Interviewer: The target is a putative acetyltransferase from Alphaproteobacteria: MPEIRKARKDDLVDLMEIWRRSVRATHDFLSESDFRAIEAAVAGSYLPEARLWVAVDGRDSPLAFMGLTAAHIDSLFVDPDARGKGLGAQLVAHARQVAGRRLTLEVNEQNEQALGFYQKMGFAVTGRSPRDGDGRPYPLLHMSLRAP

The starting design is a 90-residue minibinder: SETPLEELARLRRRAESGEPLSVEELRRIARRLVEILRRHADDPEVRQAIYEIMYYLKEKYGREFQNDPELKHLWAYFFFHFYFAAQAQD

Structure prediction before any mutation:
């Protein structure tokens, strides 16, 4: 079984690659310019400062990671080659263990696979960040885990 | 003491007052918004209030957010929290 541990500085290159590969596989609705802007923000601003948990294989190599701020999952990414192994569910279970029973997150509405995953985990949609002509092209669904 | 929502309401009133914010005031407000987000990221009402203020500031002061290194950094951190959600895999 994969181990979950806190991220270290020497993980960040691997985590960035997990992010790139995962987003390319699941967020085909992103324009290239949006992808590059978000990539720069993840590498330069998010990963260095986020509170990250990493799922690793038997050689301590990252397979997936989760950002967890208070009880909010701000990121959860699984390497495409590590799919089908329950890593997402393990990370959500870890989040509940360390941050408590009222988890929240947001998912891009266009990411149907992630939405289905979180609904299966017991999250319910609690809101939506709509677009009203303000220039945000990618609506978000707000989700909350109902206890227990 | 002031609740997070009371502080956000005050920051919103300052931002939307019609009087221009200096770059220093923008930095202070954006920093405070990120600080509140880090402590209350799981409160949807707090998240929504932060989103509305930050989006208003970015729209009105787009040049400052593009040109000032700290504002650019704070916007990038904010943007990730409100643009990308967790990916989940089976």
């Amino acid at each position: 079984m994969p181990e979950i541990r806190k991220a270290r500085k020497d993980d960040l290159v691997d985590l960035m690659e997990i992010w790139r590969r995962s987003v390319r596989a699941t967020h085909d609705f992103l324009s290239e310019s949006d992808f590059r802007a978000i990539e720069a923000a993840v590498a330069g601003s998010y990963l260095p400062e986020a509170r990250l948990w990493v799922a690793v294989d038997g050689r301590d190599s990252p397979l997936a990671f989760m950002g967890l701020t208070a009880a909010h999952i701000d990121s959860l990414f699984v390497d495409p080659d590590a799919r089908g192994k329950g890593l997402g569910a393990q990370l959500v279970a870890h989040a509940r263990q360390v941050a408590g029973r009222r988890l929240t997150l947001e998912v891009n509405e266009q990411n149907e696979q992630a939405l289905g995953f979180y609904q299966k985990m017991g999250f319910a949609v609690t809101g939506r960040s709509p677009r009203d002509g303000d220039g945000r092209p990618y609506p978000l669904l707000h989700m909350s885990l109902r206890a227990p | 003491s002031e609740t997070p929502l009371e502080e956000l309401a005050r920051l919103r009133r300052r931002a939307e007052s019609g009087e221009p914010l200096s770059v220093e005031e923008l930095r202070r407000i954006a920093r405070r918004l990120v600080e509140i987000l880090r402590r209350h990221a799981d409160d949807p009402e707090v998240r929504q209030a932060i989103y509305e203020i930050m989006y208003y500031l970015k729209e009105k002061y787009g040049r400052e957010f593009q040109n000032d290194p700290e504002l650019k950094h704070l916007w990038a951190y904010f943007f990730f929290h409100f643009y990308f959600a967790a990916q989940a895999q089976d």

How does it sit on the target?

Designer: All structures and outcomes here are computed predictions, not measurements. The binder's fourth helix lies along the target, with F80 against target V42, Y46 and S75. A tail follows, placing binder F84 among target W19, H27, L30, I38 and F77, while binder A86 and Q87 form backbone hydrogen bonds with target strand residues E106 and L76. Binder A41, D42 and R47 gather around target H72, and R47 also forms a salt bridge with target E106.

Interviewer: Is the A76G variant worse at binding than the start?

Designer: No, it is predicted to be better. The alanine, in helix 4, rests against target A41, whereas glycine only brushes target A41 and S45. Binder H73 gains a backbone hydrogen bond to that serine, so removing the methyl may let the helix settle more comfortably. This becomes the baseline, the best design so far, on which the next trial builds.

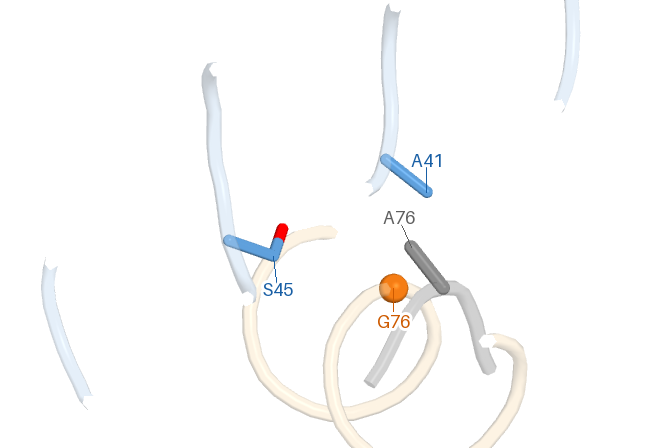
A76G beside target A41 and S45, with the old side chain gray, the new one orange and target residues blue. Throughout, dashed lines are the polar contacts of just the one model drawn; some don't hold up in repeat predictions, and the text doesn't count them.

Interviewer: Does F80K/Q89Y help, hurt or make no difference?

Designer: It hurts predicted binding badly. Binder F80 lies against target V42, Y46, S75 and F77, and Q89 against target R83, but the variant cannot be placed reliably. Putting charged lysine into a largely hydrophobic patch is the likelier cause, though the swaps are not separated.

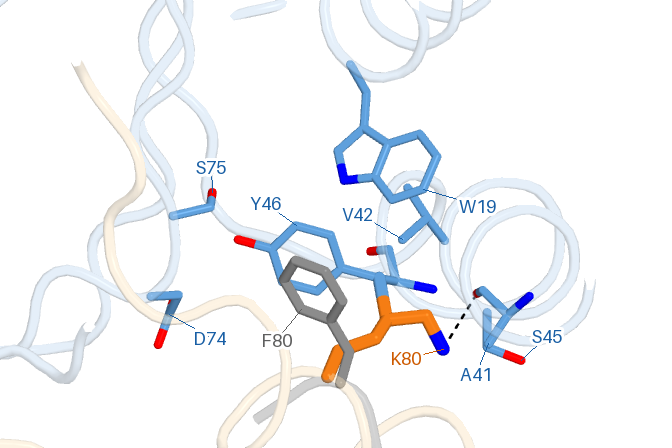
F80K with target W19, V42, Y46 and S75.

Interviewer: What is D42L/F79I/Q87R likely to do to binding?

Designer: Likely diminish it greatly. In the baseline, binder D42 meets target A71 and H72, F79 meets target I38, and Q87 hydrogen-bonds to target T26 and N111. No dependable arrangement emerges after the swaps. Arginine may be too long for the glutamine's site, but any of the three could be responsible.

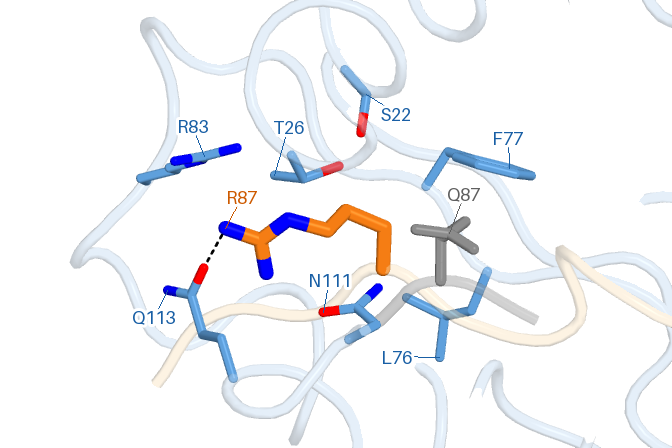
Q87R with target T26, L76, F77 and N111.

Interviewer: Rate A41S as positive, negative or null for affinity.

Designer: Negative, most likely. Serine keeps this binder loop against target T69 and H72 and even adds a backbone hydrogen bond to the histidine. The contacts do not explain the loss.

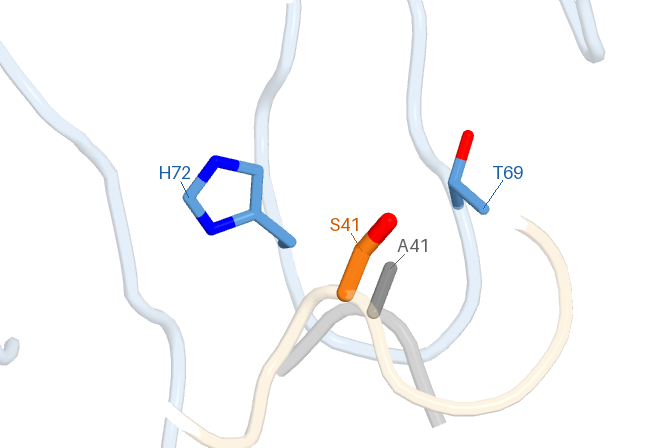
A41S beside target T69 and H72.

Interviewer: Characterise the effect of Y77L/F84Y/A85R on binding.

Designer: Unfavourable: predicted binding suffers. At binder 77, leucine keeps target E49 but exchanges Y46 for S45. Tyrosine at 84 keeps target H27 and I38 and adds L30, but loses W19, V23 and F77. Arginine at 85 gives up target V107, meets D74 and forms a salt bridge with E106. Poorer aromatic packing may outweigh that new charge pair.

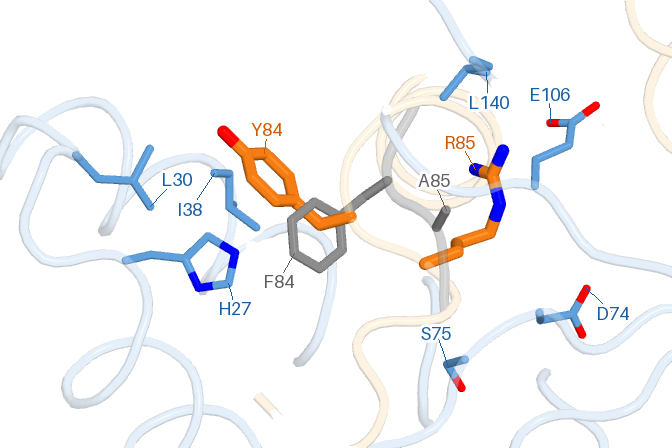
F84Y and A85R with target H27, L30, I38, D74 and E106.

Interviewer: Is L37P/R38F/F82Y worse at binding than the baseline?

Designer: Yes, it is predicted to be far worse. Binder L37 and F82 only graze target T69 and L140 respectively, while R38 has a salt bridge to target E49. The variant finds no convincing placement. Proline may disrupt helix 2, and phenylalanine cannot keep the bridge, but the blame cannot be divided.

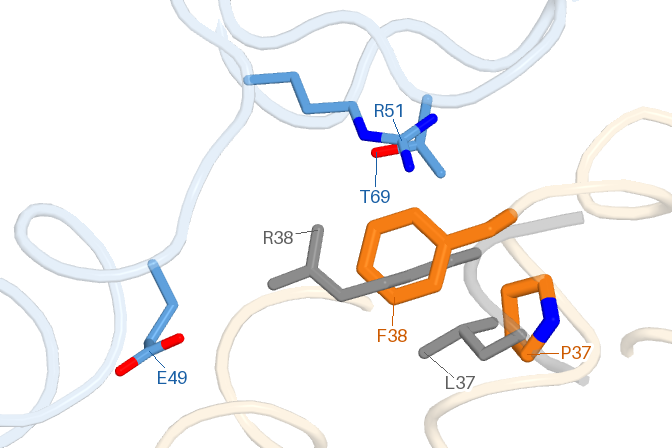
R38F and L37P near target E49, R51 and T69.

Interviewer: Rate R47Q: helps, hurts or neutral?

Designer: It hurts, and the predicted loss is large. This helix 3 arginine lies against target H72, hydrogen-bonds to it and pairs with target E106. With shorter, uncharged glutamine, the binder's position becomes uncertain. Since this is a lone swap, it suggests that the arginine's reach and charge anchor the interface.

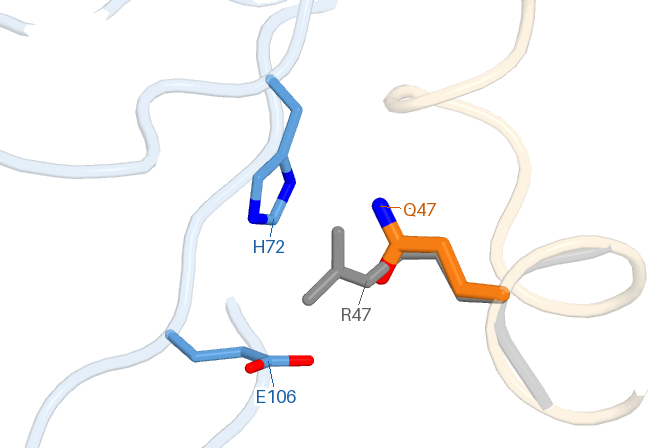
R47Q laid onto the earlier design's pose, with target H72 and E106.

Interviewer: What is Y83F/Q89F likely to do to binding?

Designer: Likely enhance it. Binder Q89 contacts target R83, while phenylalanine there also reaches target T26, Q113 and F117. Binder 83, without its hydroxyl, leaves target I38 for light contact with N108, R131 and L140. Elsewhere, binder D42 gains target T104, and binder Y55 gains target G133. Fuller packing in the tail is a plausible reason, though neither swap is isolated. Both enter the baseline.

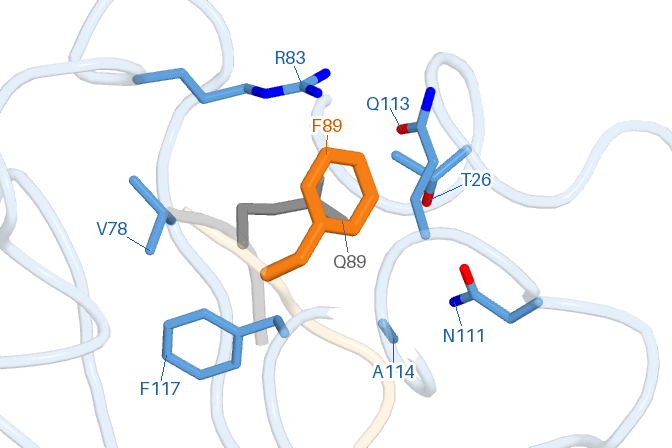
Q89F with target T26, R83, Q113 and F117.

Interviewer: Is L37E positive, negative or null for affinity?

Designer: Negative, most likely. Both side chains only skim target T69, so the local contact explains little. Further off, binder Y77 loses target Y46 and E49, while binder H81 picks up that tyrosine. A charge in place of leucine may disturb how the binder's helices sit together.

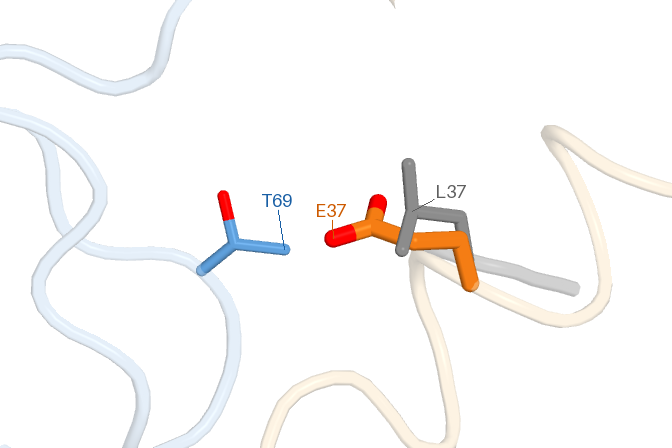
L37E near target T69.

Interviewer: How would you characterise the effect of Y51R?

Designer: Favourable: modelled binding improves. The helix 3 tyrosine hardly reaches target R131, whereas arginine forms a salt bridge with target E106, already the partner of binder R47. Binder F80 also gains target F77, and binder D42 loses target T104. More positive charge beside the glutamate seems to suit this site, and the swap is carried forward.

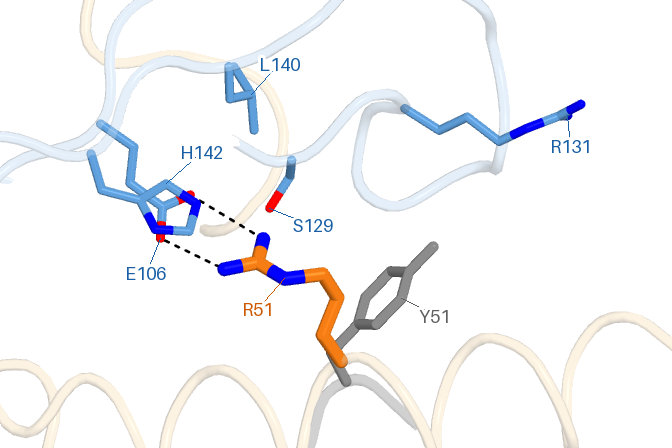
Y51R with target E106, S129, R131 and H142.

Interviewer: Does G76Q bind worse than the baseline?

Designer: Yes, it is expected to. Glutamine presses against target A41 and hydrogen-bonds to S45, both of which glycine merely brushes. Binder H73 gains a hydrogen bond to target S45 but loses one to the backbone of G44. Alanine and glutamine both trail glycine, which suggests that close approach matters more here than extra side-chain contact.

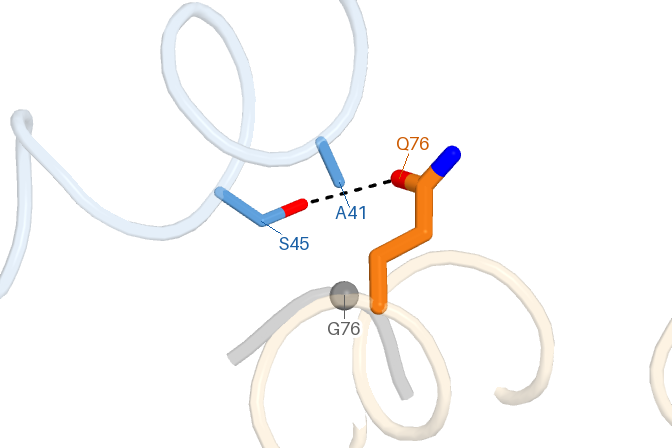
G76Q beside target A41 and S45.

Interviewer: Does R38Q/H81Y help or hurt, or is it neutral?

Designer: It hurts in the prediction. Binder 38 trades its salt bridge and hydrogen bond with target E49 for contact with T69. Tyrosine at 81 keeps target D74 and adds T69 and H72, while binder H73 loses its bond to target G44. The missing charge pair or the bulkier ring could each be the cost.

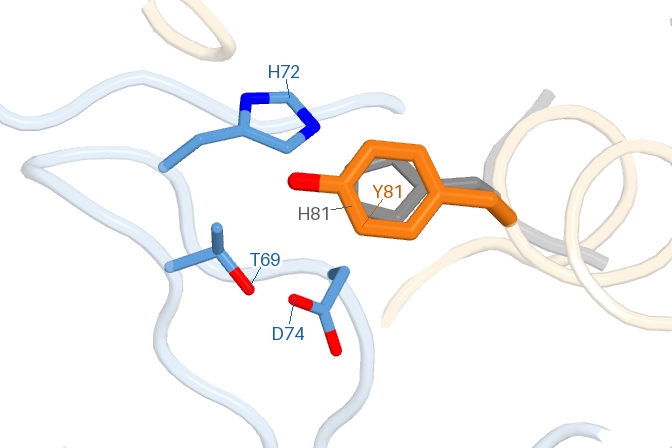
H81Y with target T69, H72 and D74.

Interviewer: What is R47A/F84S/D90I likely to do?

Designer: Likely diminish binding sharply. Alanine at binder 47 loses target H72 and E106. Serine at 84 leaves the pocket around target W19, I38 and F77 and just grazes L140. Isoleucine at 90 shifts from target G86 to V78 and R83. New contacts, including a hydrogen bond from binder H81 to target D74, do not compensate. The result fits R47Q, though the emptied pocket may contribute too.

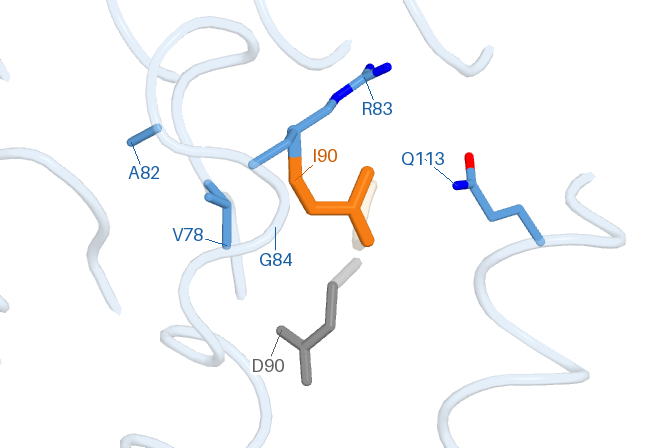
D90I with target V78, R83 and G84, the old binder laid onto the new pose.

Interviewer: Rate A85G for affinity: positive, negative or null?

Designer: Null, most likely. This tail alanine rests on target E106, and glycine has only faint contact with target D74 and E106. The methyl appears to contribute little, and the baseline keeps alanine.

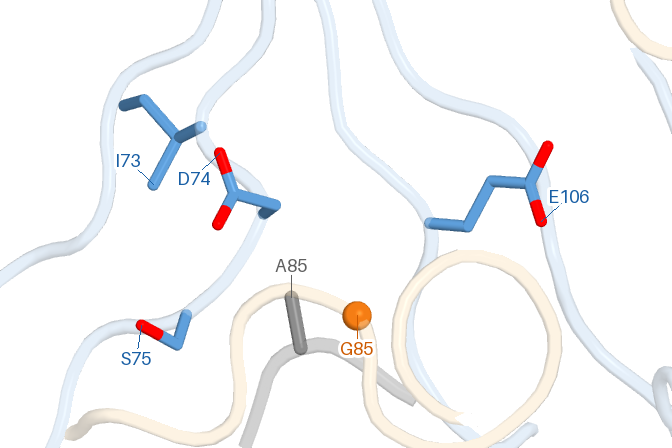
A85G with target I73, D74, S75 and E106.

Interviewer: Characterise the effect of R38H/K58F/D90N.

Designer: Unfavourable: computed binding suffers. Histidine at binder 38 loses the salt bridge to target E49 and only skims target R51, T69 and A70. Phenylalanine at 58 loses the bridge to target D134 and finds no lasting partner. Asparagine at 90 exchanges target G86 for F117 and a backbone hydrogen bond with G84. The lost charge pairs are plausible causes, although neither is tested alone.

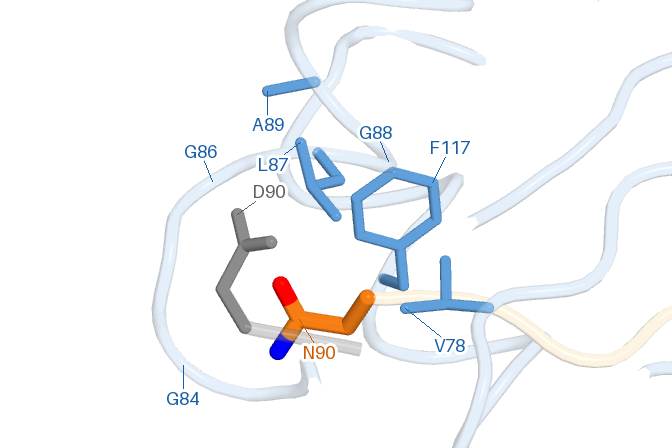
D90N with target G84, G86 and F117.

Interviewer: Is K72N worse at binding than the baseline?

Designer: No, it is predicted to be about equivalent. Either residue sits at the fringe, just reaching target S45. Binder Q87 gains target T26, while binder F79 loses target R136 and binder F84 loses target W19 and V23. Some pocket contacts can apparently lapse at little cost. The swap is not kept.

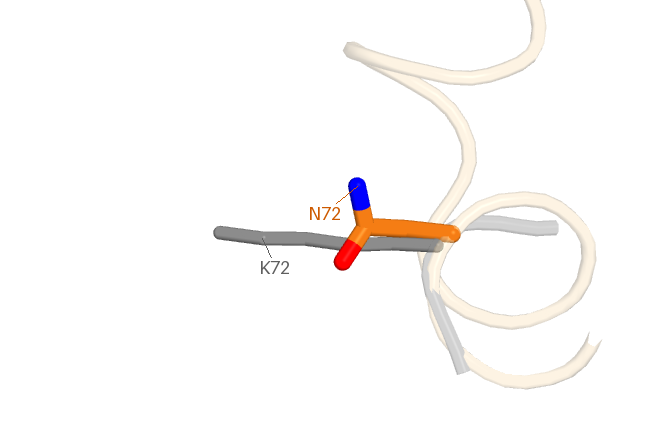
K72N, with no target residue close enough to be drawn.

Interviewer: Rate V34F/F79E/Q87S: helps, hurts or neutral?

Designer: It helps predicted binding. Phenylalanine at binder 34 reaches target E49, where valine has no stable contact. Binder F79 lies against target I38, A41, D134 and R136; glutamate instead forms a salt bridge with R136, despite the like charge of D134 nearby. Serine at 87 keeps the backbone bond to target L76, hydrogen-bonds to T26 and meets F77. Binder F80 also gains target W19. No single swap can take the credit, and all three join the baseline.

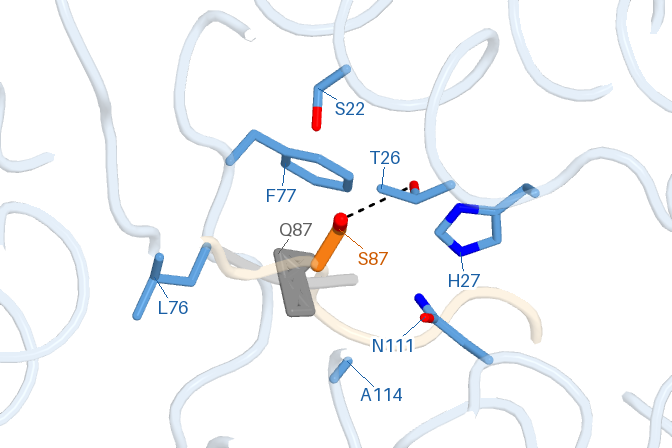
Q87S with target T26, L76 and F77.

Interviewer: What is P44A likely to do to binding?

Designer: Likely nothing. Neither proline nor alanine at this helix 3 position makes consistent contact with the target, which probably explains the indifference. Proline stays.

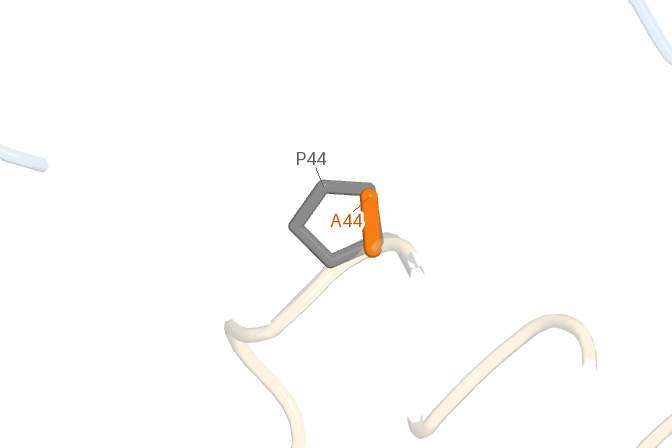
P44A, with no target residue near enough to be shown.

Interviewer: Is R51K positive, negative or null for affinity?

Designer: Null, most likely. The binder's arginine has a salt bridge to target E106, whereas lysine only lightly contacts target E106 and S129. So the earlier gain over tyrosine may come from nearby positive charge, or from removing the ring, more than from that exact bridge. Arginine stays.

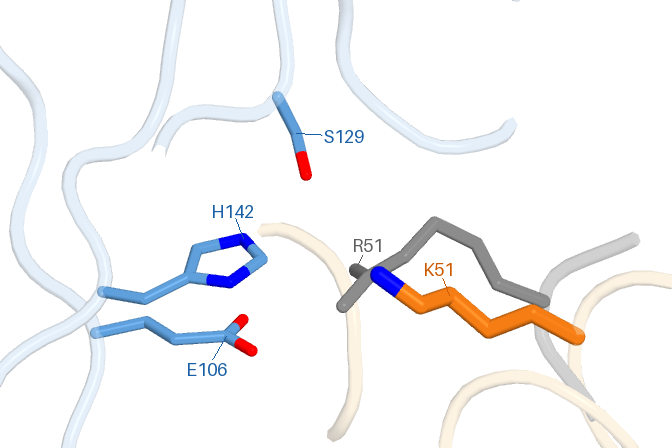
R51K with target E106, S129 and H142.

Interviewer: Which design is best overall?

Designer: The one carrying V34F/Y51R/A76G/F79E/Y83F/Q87S/Q89F, which has a confidently modelled interface and is predicted to bind far better than the start: SETPLEELARLRRRAESGEPLSVEELRRIARRLFEILRRHADDPEVRQAIREIMYYLKEKYGREFQNDPELKHLWGYFEFHFFFAASAFD

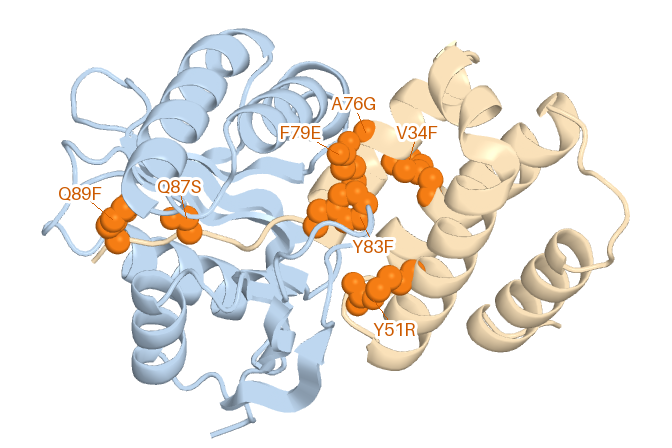
The final complex, with the target pale blue, the binder pale orange and side chains that differ from the start as orange spheres.

Interviewer: What does this target want from a binder?

Designer: The predictions favour arginine at binder 47, against target H72 and E106, with arginine or lysine at 51. They also favour glycine at 76, where helix 4 passes target A41 and S45. Single swaps support those choices.

Combined swaps suggest phenylalanines at binder 80 and 84 for the hydrophobic surface around target W19, I38 and F77, and another at 89 beside target T26, R83 and Q113. The favoured tail pairs its backbone with target E106 and L76, and has a small polar residue at 87. Around these, complementary charges seem useful: binder R38 near target E49, K58 near target D134 and E79 near target R136.

The predictions argue against glutamate at binder 37, serine at 41 and glutamine at 76. They argue most strongly against removing the arginine at 47 and, with less certain attribution, against proline in helix 2 or charged or small polar replacements for the rings at 80 and 84.